The site on this MPN domain-containing protein from Monodopsidaceae posed a problem of mixed chemistry. An arginine, several aspartates and polar glutamines lay among small nonpolar patches, so a binder had to cover hydrophobic surface without burying unpartnered charges. The binder was a 118-residue nanobody, numbered sequentially rather than by an antibody scheme. All structures and changes in binding described here were computed, and none was measured.

Target sequence: MVELQALPTLKILLHTAKYPHAEVCGLLLGPVNDVPIIDDAVPLFHHITVGPLMETAFLMVEQYANSEGKRLAGFYHAAAQANGPETHPFMVTLVGKELASHRPDAILLRVKNEALSSRAAVPFEVLPLPGVEGAPKVEPVTVSPRGIQAFDQVSGNGKFAACRSLVDMDEHFDDARRDFRNRHIGDYL

Starting nanobody: QVKLEESGGGLVQAGGSLRLSCAASGSTFSDLNMGWFRQAPGKEREFVADILRKDNRTYYADSVKGRFTIYRDNYKNTVYLQMNSLKPEDTAVYYCNAVDYYTGLEYWGQGTQVTVSS

Predicted starting complex, target first:
Amino acid sequence: MVELQALPTLKILLHTAKYPHAEVCGLLLGPVNDVPIIDDAVPLFHHITVGPLMETAFLMVEQYANSEGKRLAGFYHAAAQANGPETHPFMVTLVGKELASHRPDAILLRVKNEALSSRAAVPFEVLPLPGVEGAPKVEPVTVSPRGIQAFDQVSGNGKFAACRSLVDMDEHFDDARRDFRNRHIGDYL
Amino acid sequence: QVKLEESGGGLVQAGGSLRLSCAASGSTFSDLNMGWFRQAPGKEREFVADILRKDNRTYYADSVKGRFTIYRDNYKNTVYLQMNSLKPEDTAVYYCNAVDYYTGLEYWGQGTQVTVSS
Repeated sequence: MVELQALPTLKILLHTAKYPHAEVCGLLLGPVNDVPIIDDAVPLFHHITVGPLMETAFLMVEQYANSEGKRLAGFYHAAAQANGPETHPFMVTLVGKELASHRPDAILLRVKNEALSSRAAVPFEVLPLPGVEGAPKVEPVTVSPRGIQAFDQVSGNGKFAACRSLVDMDEHFDDARRDFRNRHIGDYL
Repeated sequence: QVKLEESGGGLVQAGGSLRLSCAASGSTFSDLNMGWFRQAPGKEREFVADILRKDNRTYYADSVKGRFTIYRDNYKNTVYLQMNSLKPEDTAVYYCNAVDYYTGLEYWGQGTQVTVSS
């Protein structure tokens, strides 16, 4: 069973909250050992991106993961919430295909927008990567209650400073001074 | 490797008080955001309280606000949960939780049982 720890939980939820009218995605990191743990996330895109920028983003995240003693473990995706423009479905295909070429054992973590609004206990589900043959299995995920609580605290105060301060790779490419590593998000955990 | 060891649980009558302790070892204590969660039989683990390393800011679940107080002692590398005005619905296993600010890694203790009799 995949375990999603507090830090990636918070980063993913902040990313979806920052761009509620856009499709978002990012990469999941875990320990280099073969354990089903996700212990960090790197927000990537809220726009459809071109292949060279996507490849650059993967290389930068891979370098970051290696420097932390971690590996690419998967990618996450959230569809645009209500009233947002439909994002091209290719974001899932493009990012998932690129990830599979590096890590064929990686997972897709889908954010369940319907669970976000209802405050369901598990707003995520694990899906097979796009293009993987075989029976599709939706696998359970254990989500850190601390990550959920931290998101509720920052969103419940009516302030979205944490959301605005989250940086994805799209923003980093626009301004390299904005740090996609988001180390400051630990201040809210 | 961080290790968390809870203590101070036990049996207490409604209206009574207990103080839980969680000693942390294997890391720099000042790097840890500390918290308490609890799990009653047949229920999901739920948030109780936390205290952040940066400024000792505290947060509480609505169900315990005004009755419970979280605080830390950096000299003893220990976080405490003072539980006053205990109710039977506070009966649960209480778990210490820590998140290392620099690594992002999350740790859990083994839990300590609190039983509040009516």

In the starting model, the nanobody's D50, N97, V99 and F37 surrounded target R146, while framework residues F47 and W108 rested against target Q149 and P145. Each round made substitutions in the parent sequence, the best nanobody up to that point.

## Round 1

The predicted effect of N33A+D55G+L105A on binding was detrimental. N33, in CDR1, had hydrogen-bonded to the backbone of target L189, which an alanine side chain cannot do. L105 had leaned against target D39, and D55 had no stable partner. The variant could not be placed reliably, so the parent sequence stayed.

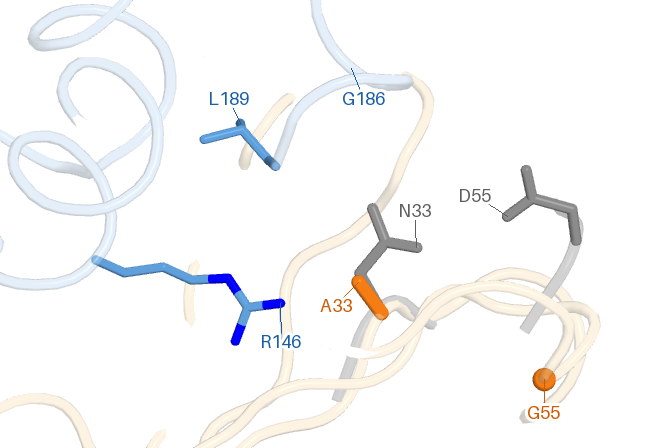
N33A and D55G overlaid on the parent pose near target R146, G186 and L189, with old side chains gray, new ones orange and target residues blue. Throughout, dashed lines are the polar contacts of just the one model drawn; the text follows the consensus of the predictions, so the two can differ.

## Round 2

When N33Y+Y59R+Y102W was introduced, predicted binding weakened. Tyrosine may have been too large for the spot beside target L189, and arginine replaced a CDR2 ring lying against target Q153. Y102 had only grazed target R183. With no trustworthy model of the complex, the cause remained open.

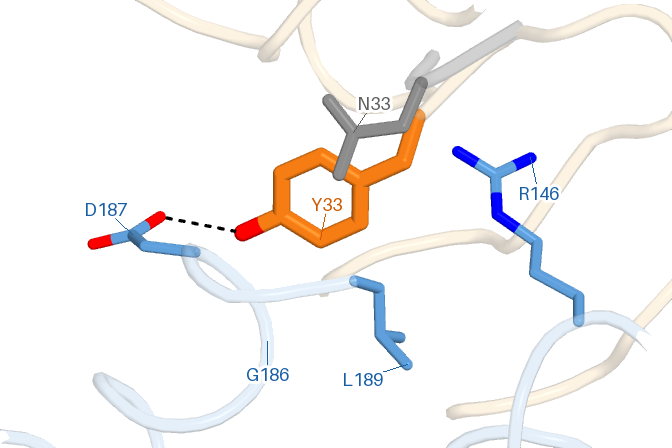
N33Y beside target R146, G186, D187 and L189.

## Round 3

In a word, the prediction for G35N+L105D+E106N was worse. E106, in CDR3, had hydrogen-bonded to target S144 and the A6 backbone, and asparagine might have fallen short of them. D105 plausibly repelled target D39, while N35 added bulk near target R146. The binding mode became uncertain.

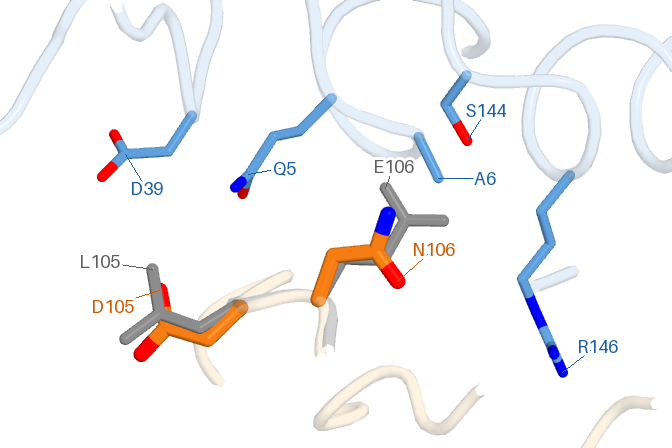
E106N and L105D overlaid on the parent pose near target Q5, A6, D39 and S144.

## Round 4

With D50E+K54R+Y101I, the complex was predicted to be weaker. Glutamate kept the charge of D50 but lengthened the side chain that formed a salt bridge with target R146. Isoleucine could not reproduce the hydrogen bond from Y101 to target D187, and K54 had made no lasting contact. No dependable pose emerged.

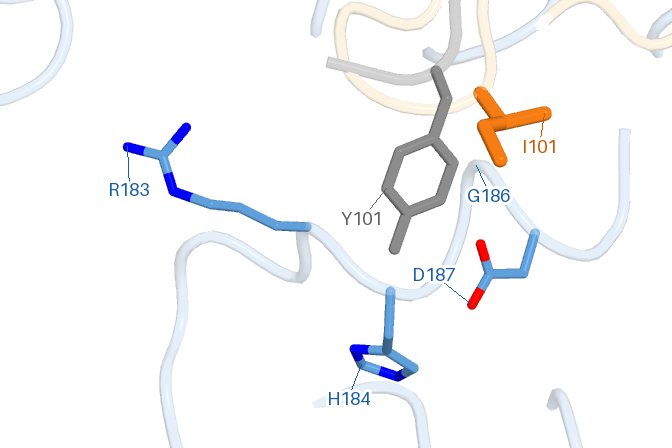
Y101I near target R183, G186 and D187.

## Round 5

The computed effect of G35L+Y101F+T103S was unfavorable. Phenylalanine kept the ring at 101 but lacked the hydroxyl suited to target D187. Leucine may also have crowded target R146, whereas T103 had merely brushed target K70. The variant's placement was too doubtful to separate these possibilities.

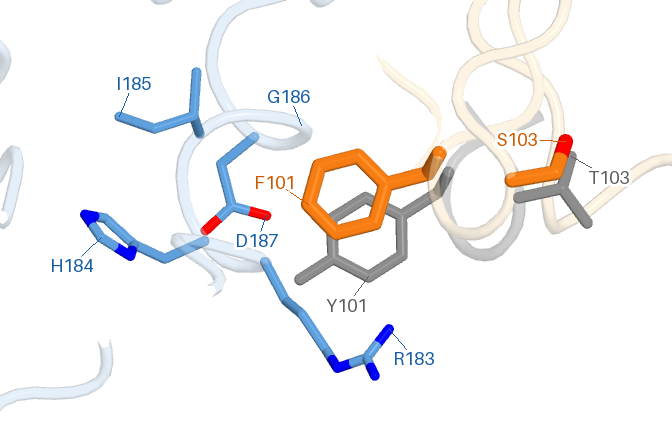
Y101F and T103S overlaid on the parent pose near target R183, G186 and D187.

## Round 6

Introducing G35Y+Y101S weakened modelled binding. The pair put a large ring where glycine had sat near target R146 and removed the one that covered target G186 and D187. Either change could explain why the nanobody found no convincing position.

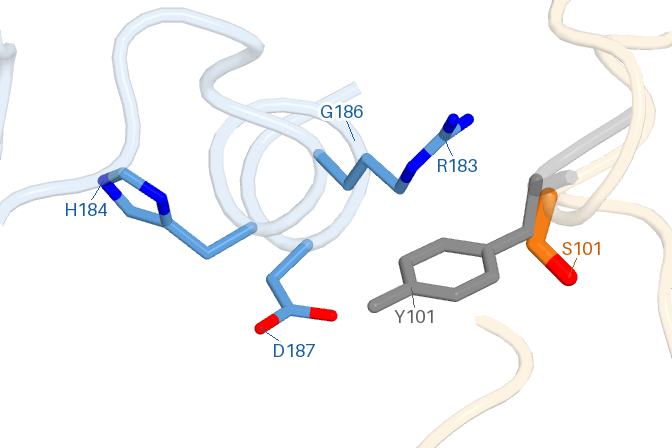
Y101S overlaid on the parent pose near target G186 and D187.

## Round 7

Summed up in a word, N33D+G35S was predicted to be worse. Unlike asparagine, charged aspartate has no side-chain hydrogen to donate, a possible handicap beside the backbone of target L189. Serine was only a small addition near target R146, yet the pair left the pose unresolved.

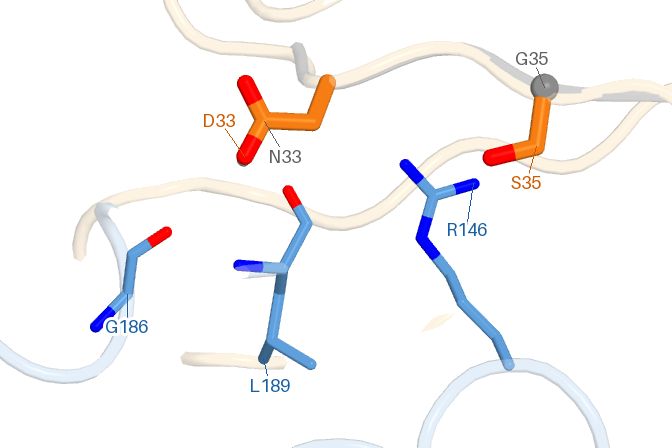
N33D and G35S overlaid on the parent pose near target R146 and L189.

## Round 8

With K54S+Y59D+T103S, the modelled complex was weaker. Of the residues replaced, only Y59 had made a substantial contact, against target Q153. Trading its ring for a short, charged group was a plausible cause, though no reliable structure supported that inference. The starting nanobody remained the parent sequence.

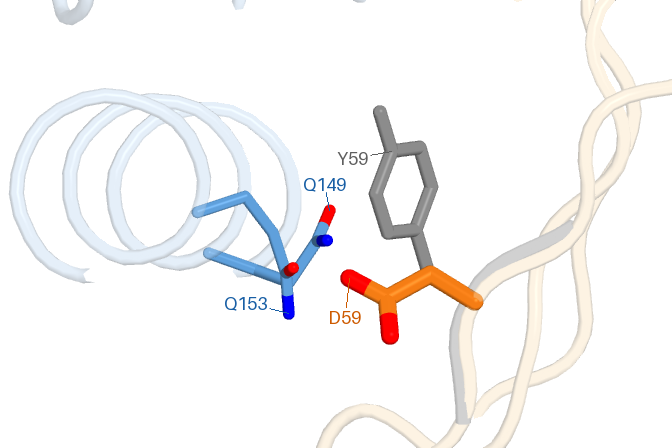
Y59D overlaid on the parent pose near target Q149 and Q153.

## Round 9

The predicted effect of Y59I+V99Y was strongly favorable. In CDR3, V99 had touched only target R146, whereas Y99 also reached target G186 and L189. I59 preserved the contact with target Q153, and framework E44 now met target A121. The broad tyrosine ring probably helped by spanning neighboring patches, although neither substitution was tried alone. This variant became the parent sequence.

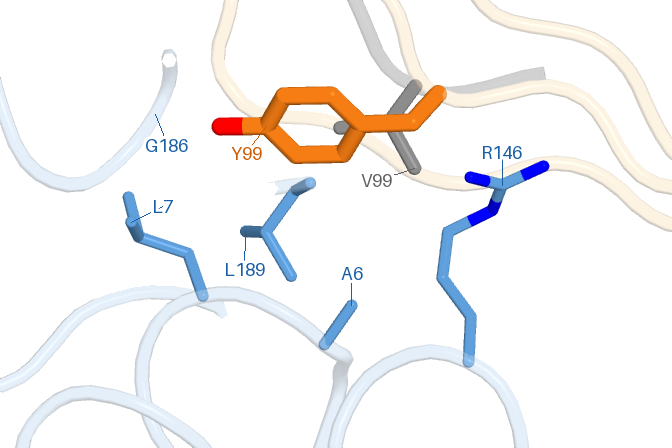
V99Y among target A6, L7, R146, G186 and L189.

## Round 10

When Y101K+L105Y entered the new parent sequence, predicted binding weakened. K101 exchanged the hydrogen bond to target D187 for a salt bridge but lost contact with target G186. Y105 lay against target D39 much as leucine had, and E44 left target A121. The added charge pair apparently did not repay these losses, and the substitutions were dropped.

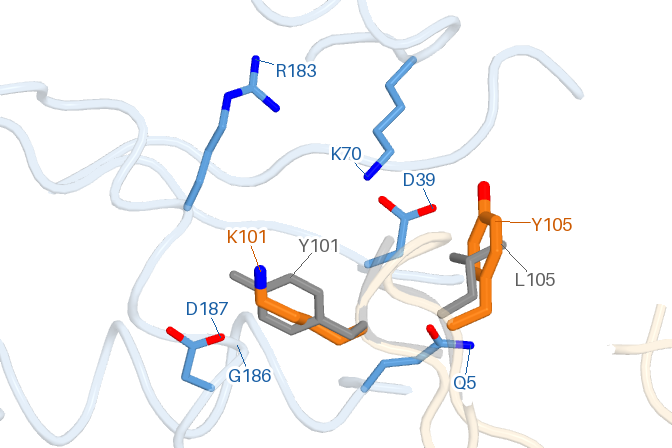
Y101K and L105Y near target D39, G186 and D187.

## Round 11

The verdict computed for G35D+N97D was far worse. Acids near target R146 might seem complementary, but that arginine already paired with the nanobody's D50 and hydrogen-bonded to N97. Additional carboxylates could have repelled D50 or been costly to bury. No credible arrangement of the complex was found.

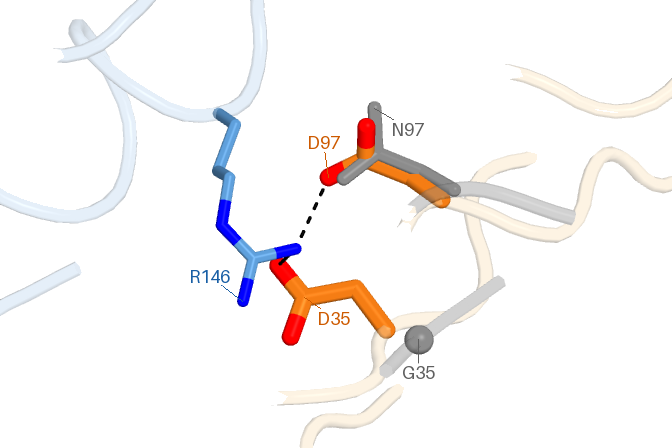
N97D and G35D beside target R146.

## Round 12

With N33T+I59Y+Y99I, the complex was predicted to be much weaker, and its geometry was uncertain. Isoleucine at 99 presumably could not span target R146, G186 and L189 as tyrosine had. However, position 59 also reverted beside target Q153, and threonine altered the partner of the target L189 backbone, so the loss could not be assigned.

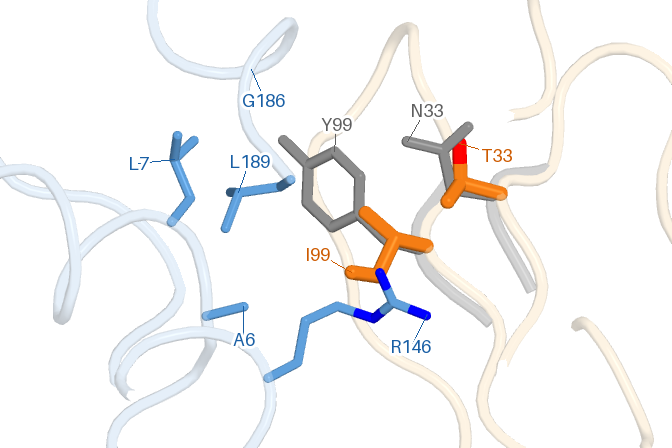
Y99I and N33T overlaid on the parent pose near target R146, G186 and L189.

## Round 13

The modelled effect of Y99S+Y101L+L105M was severely detrimental. The tyrosines that had covered target R146, G186, D187 and L189 were gone, and methionine offered no charge to target D39. Losing that aromatic surface and the hydrogen bond to D187 may explain why the pose was no longer well defined.

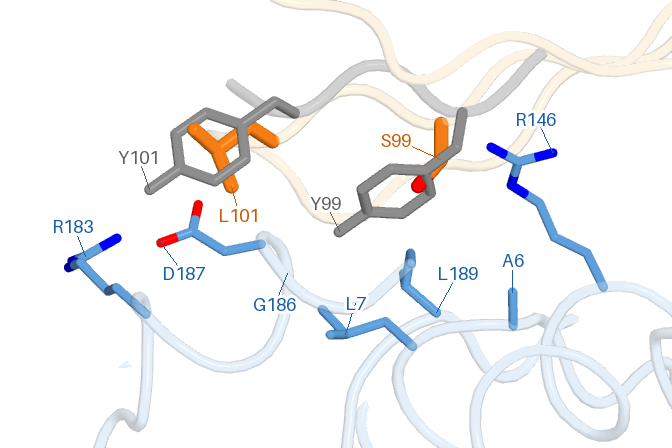
Y99S and Y101L near target R146, G186, D187 and L189.

## Round 14

Introducing N97H+Y101I+E106M sharply weakened predicted binding. The original residues had hydrogen-bonded to target R146, D187, and A6 and S144, respectively. Histidine was bulkier than asparagine, and the other replacements were nonpolar, so these bonds were probably disrupted together. The resulting model was unreliable.

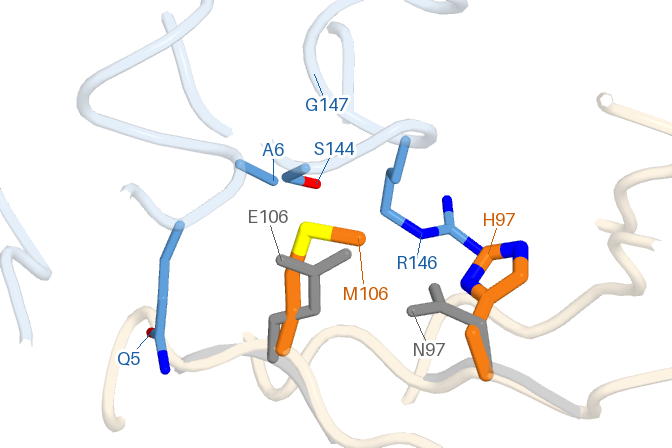
E106M and N97H overlaid on the parent pose near target A6, S144 and R146.

## Round 15

Put in a word, the prediction for D55G+Y101H+L105R was better. Where leucine had simply touched target D39, R105 added a salt bridge. H101 stayed against target D187 but gave up the hydrogen bond and the contact with target G186, while position 55 still had no steady partner. The new charge pair was the likeliest contributor, though it was not isolated. All three substitutions were carried forward.

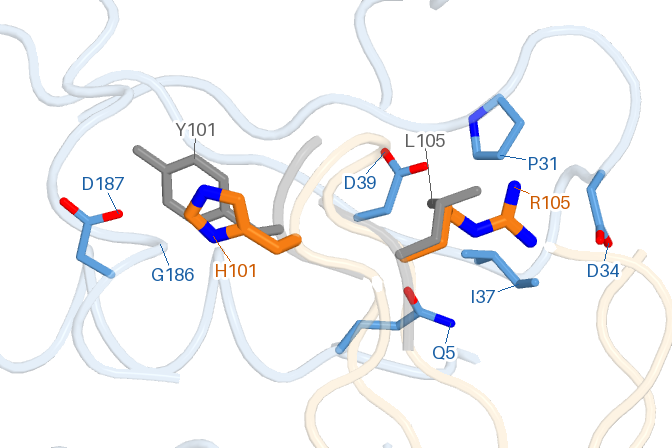
Y101H and L105R near target D34, D39, G186 and D187.

## Round 16

With D31S+N33S+L52P, the complex was predicted to be tighter. S33 kept the hydrogen bond to the backbone of target L189 with less surrounding contact, and H101 gained a bond to the same backbone. Neither S31 nor P52 held the target, and a light touch from L52 to target L189 was lost, as was the packing of N97 against target R146. These mixed changes did not clearly explain the gain. The variant became the parent sequence.

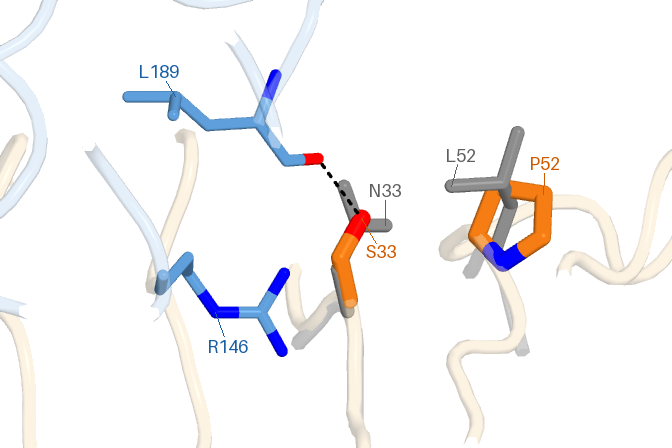
N33S and L52P near target R146 and L189.

## Round 17

The predicted effect of S33R+A98H+R105M was highly unfavorable. R105 had by then formed salt bridges with target D34 and D39, which methionine could not replace. The larger residues at 33 and 98 may also have caused crowding near target L189 and R146. The complex could not be modelled with any assurance, and the parent sequence stood.

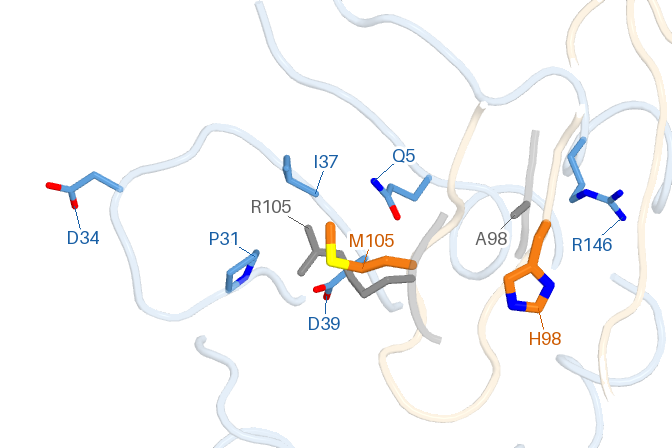
R105M and A98H near target D34, D39 and R146.

## What the predictions favored

The best design came from round 16 and carried D31S+N33S+L52P+D55G+Y59I+V99Y+Y101H+L105R. It was predicted to bind far better than the start, with a confidently modelled interface.

Final nanobody: QVKLEESGGGLVQAGGSLRLSCAASGSTFSSLSMGWFRQAPGKEREFVADIPRKGNRTIYADSVKGRFTIYRDNYKNTVYLQMNSLKPEDTAVYYCNAYDHYTGREYWGQGTQVTVSS

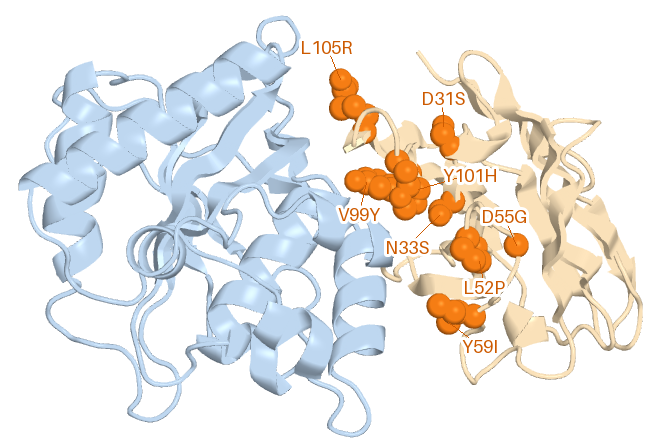
The final complex, with the target pale blue, the nanobody pale orange and side chains that differ from the start as orange spheres.

The predictions favored surrounding target R146 with an acid at nanobody position 50, a neutral hydrogen-bonding amide at 97 and a tyrosine at 99 that also reached target G186 and L189. The exposed backbone in that region suited small polar serine or asparagine at 33 and a polar ring at 101, where the final histidine bonded to both G186 and L189.

Target acids were met by arginines, with R105 pairing with D34 and D39, and R53 with D187. Nanobody E106 supplied hydrogen bonds to target Q5, A6 and S144. Framework aromatics F37, W108 and F47 covered target P145 and Q149, and isoleucine at 59 sufficed against target Q153.

Since substitutions always came in groups, the cautions were tentative. The predictions disfavored variants with any side chain at nanobody position 35, extra acids around target R146, bulky residues at 33, smaller nonaromatic replacements for Y99, nonpolar residues at 101, an acid at 105 or the loss of glutamate at 106.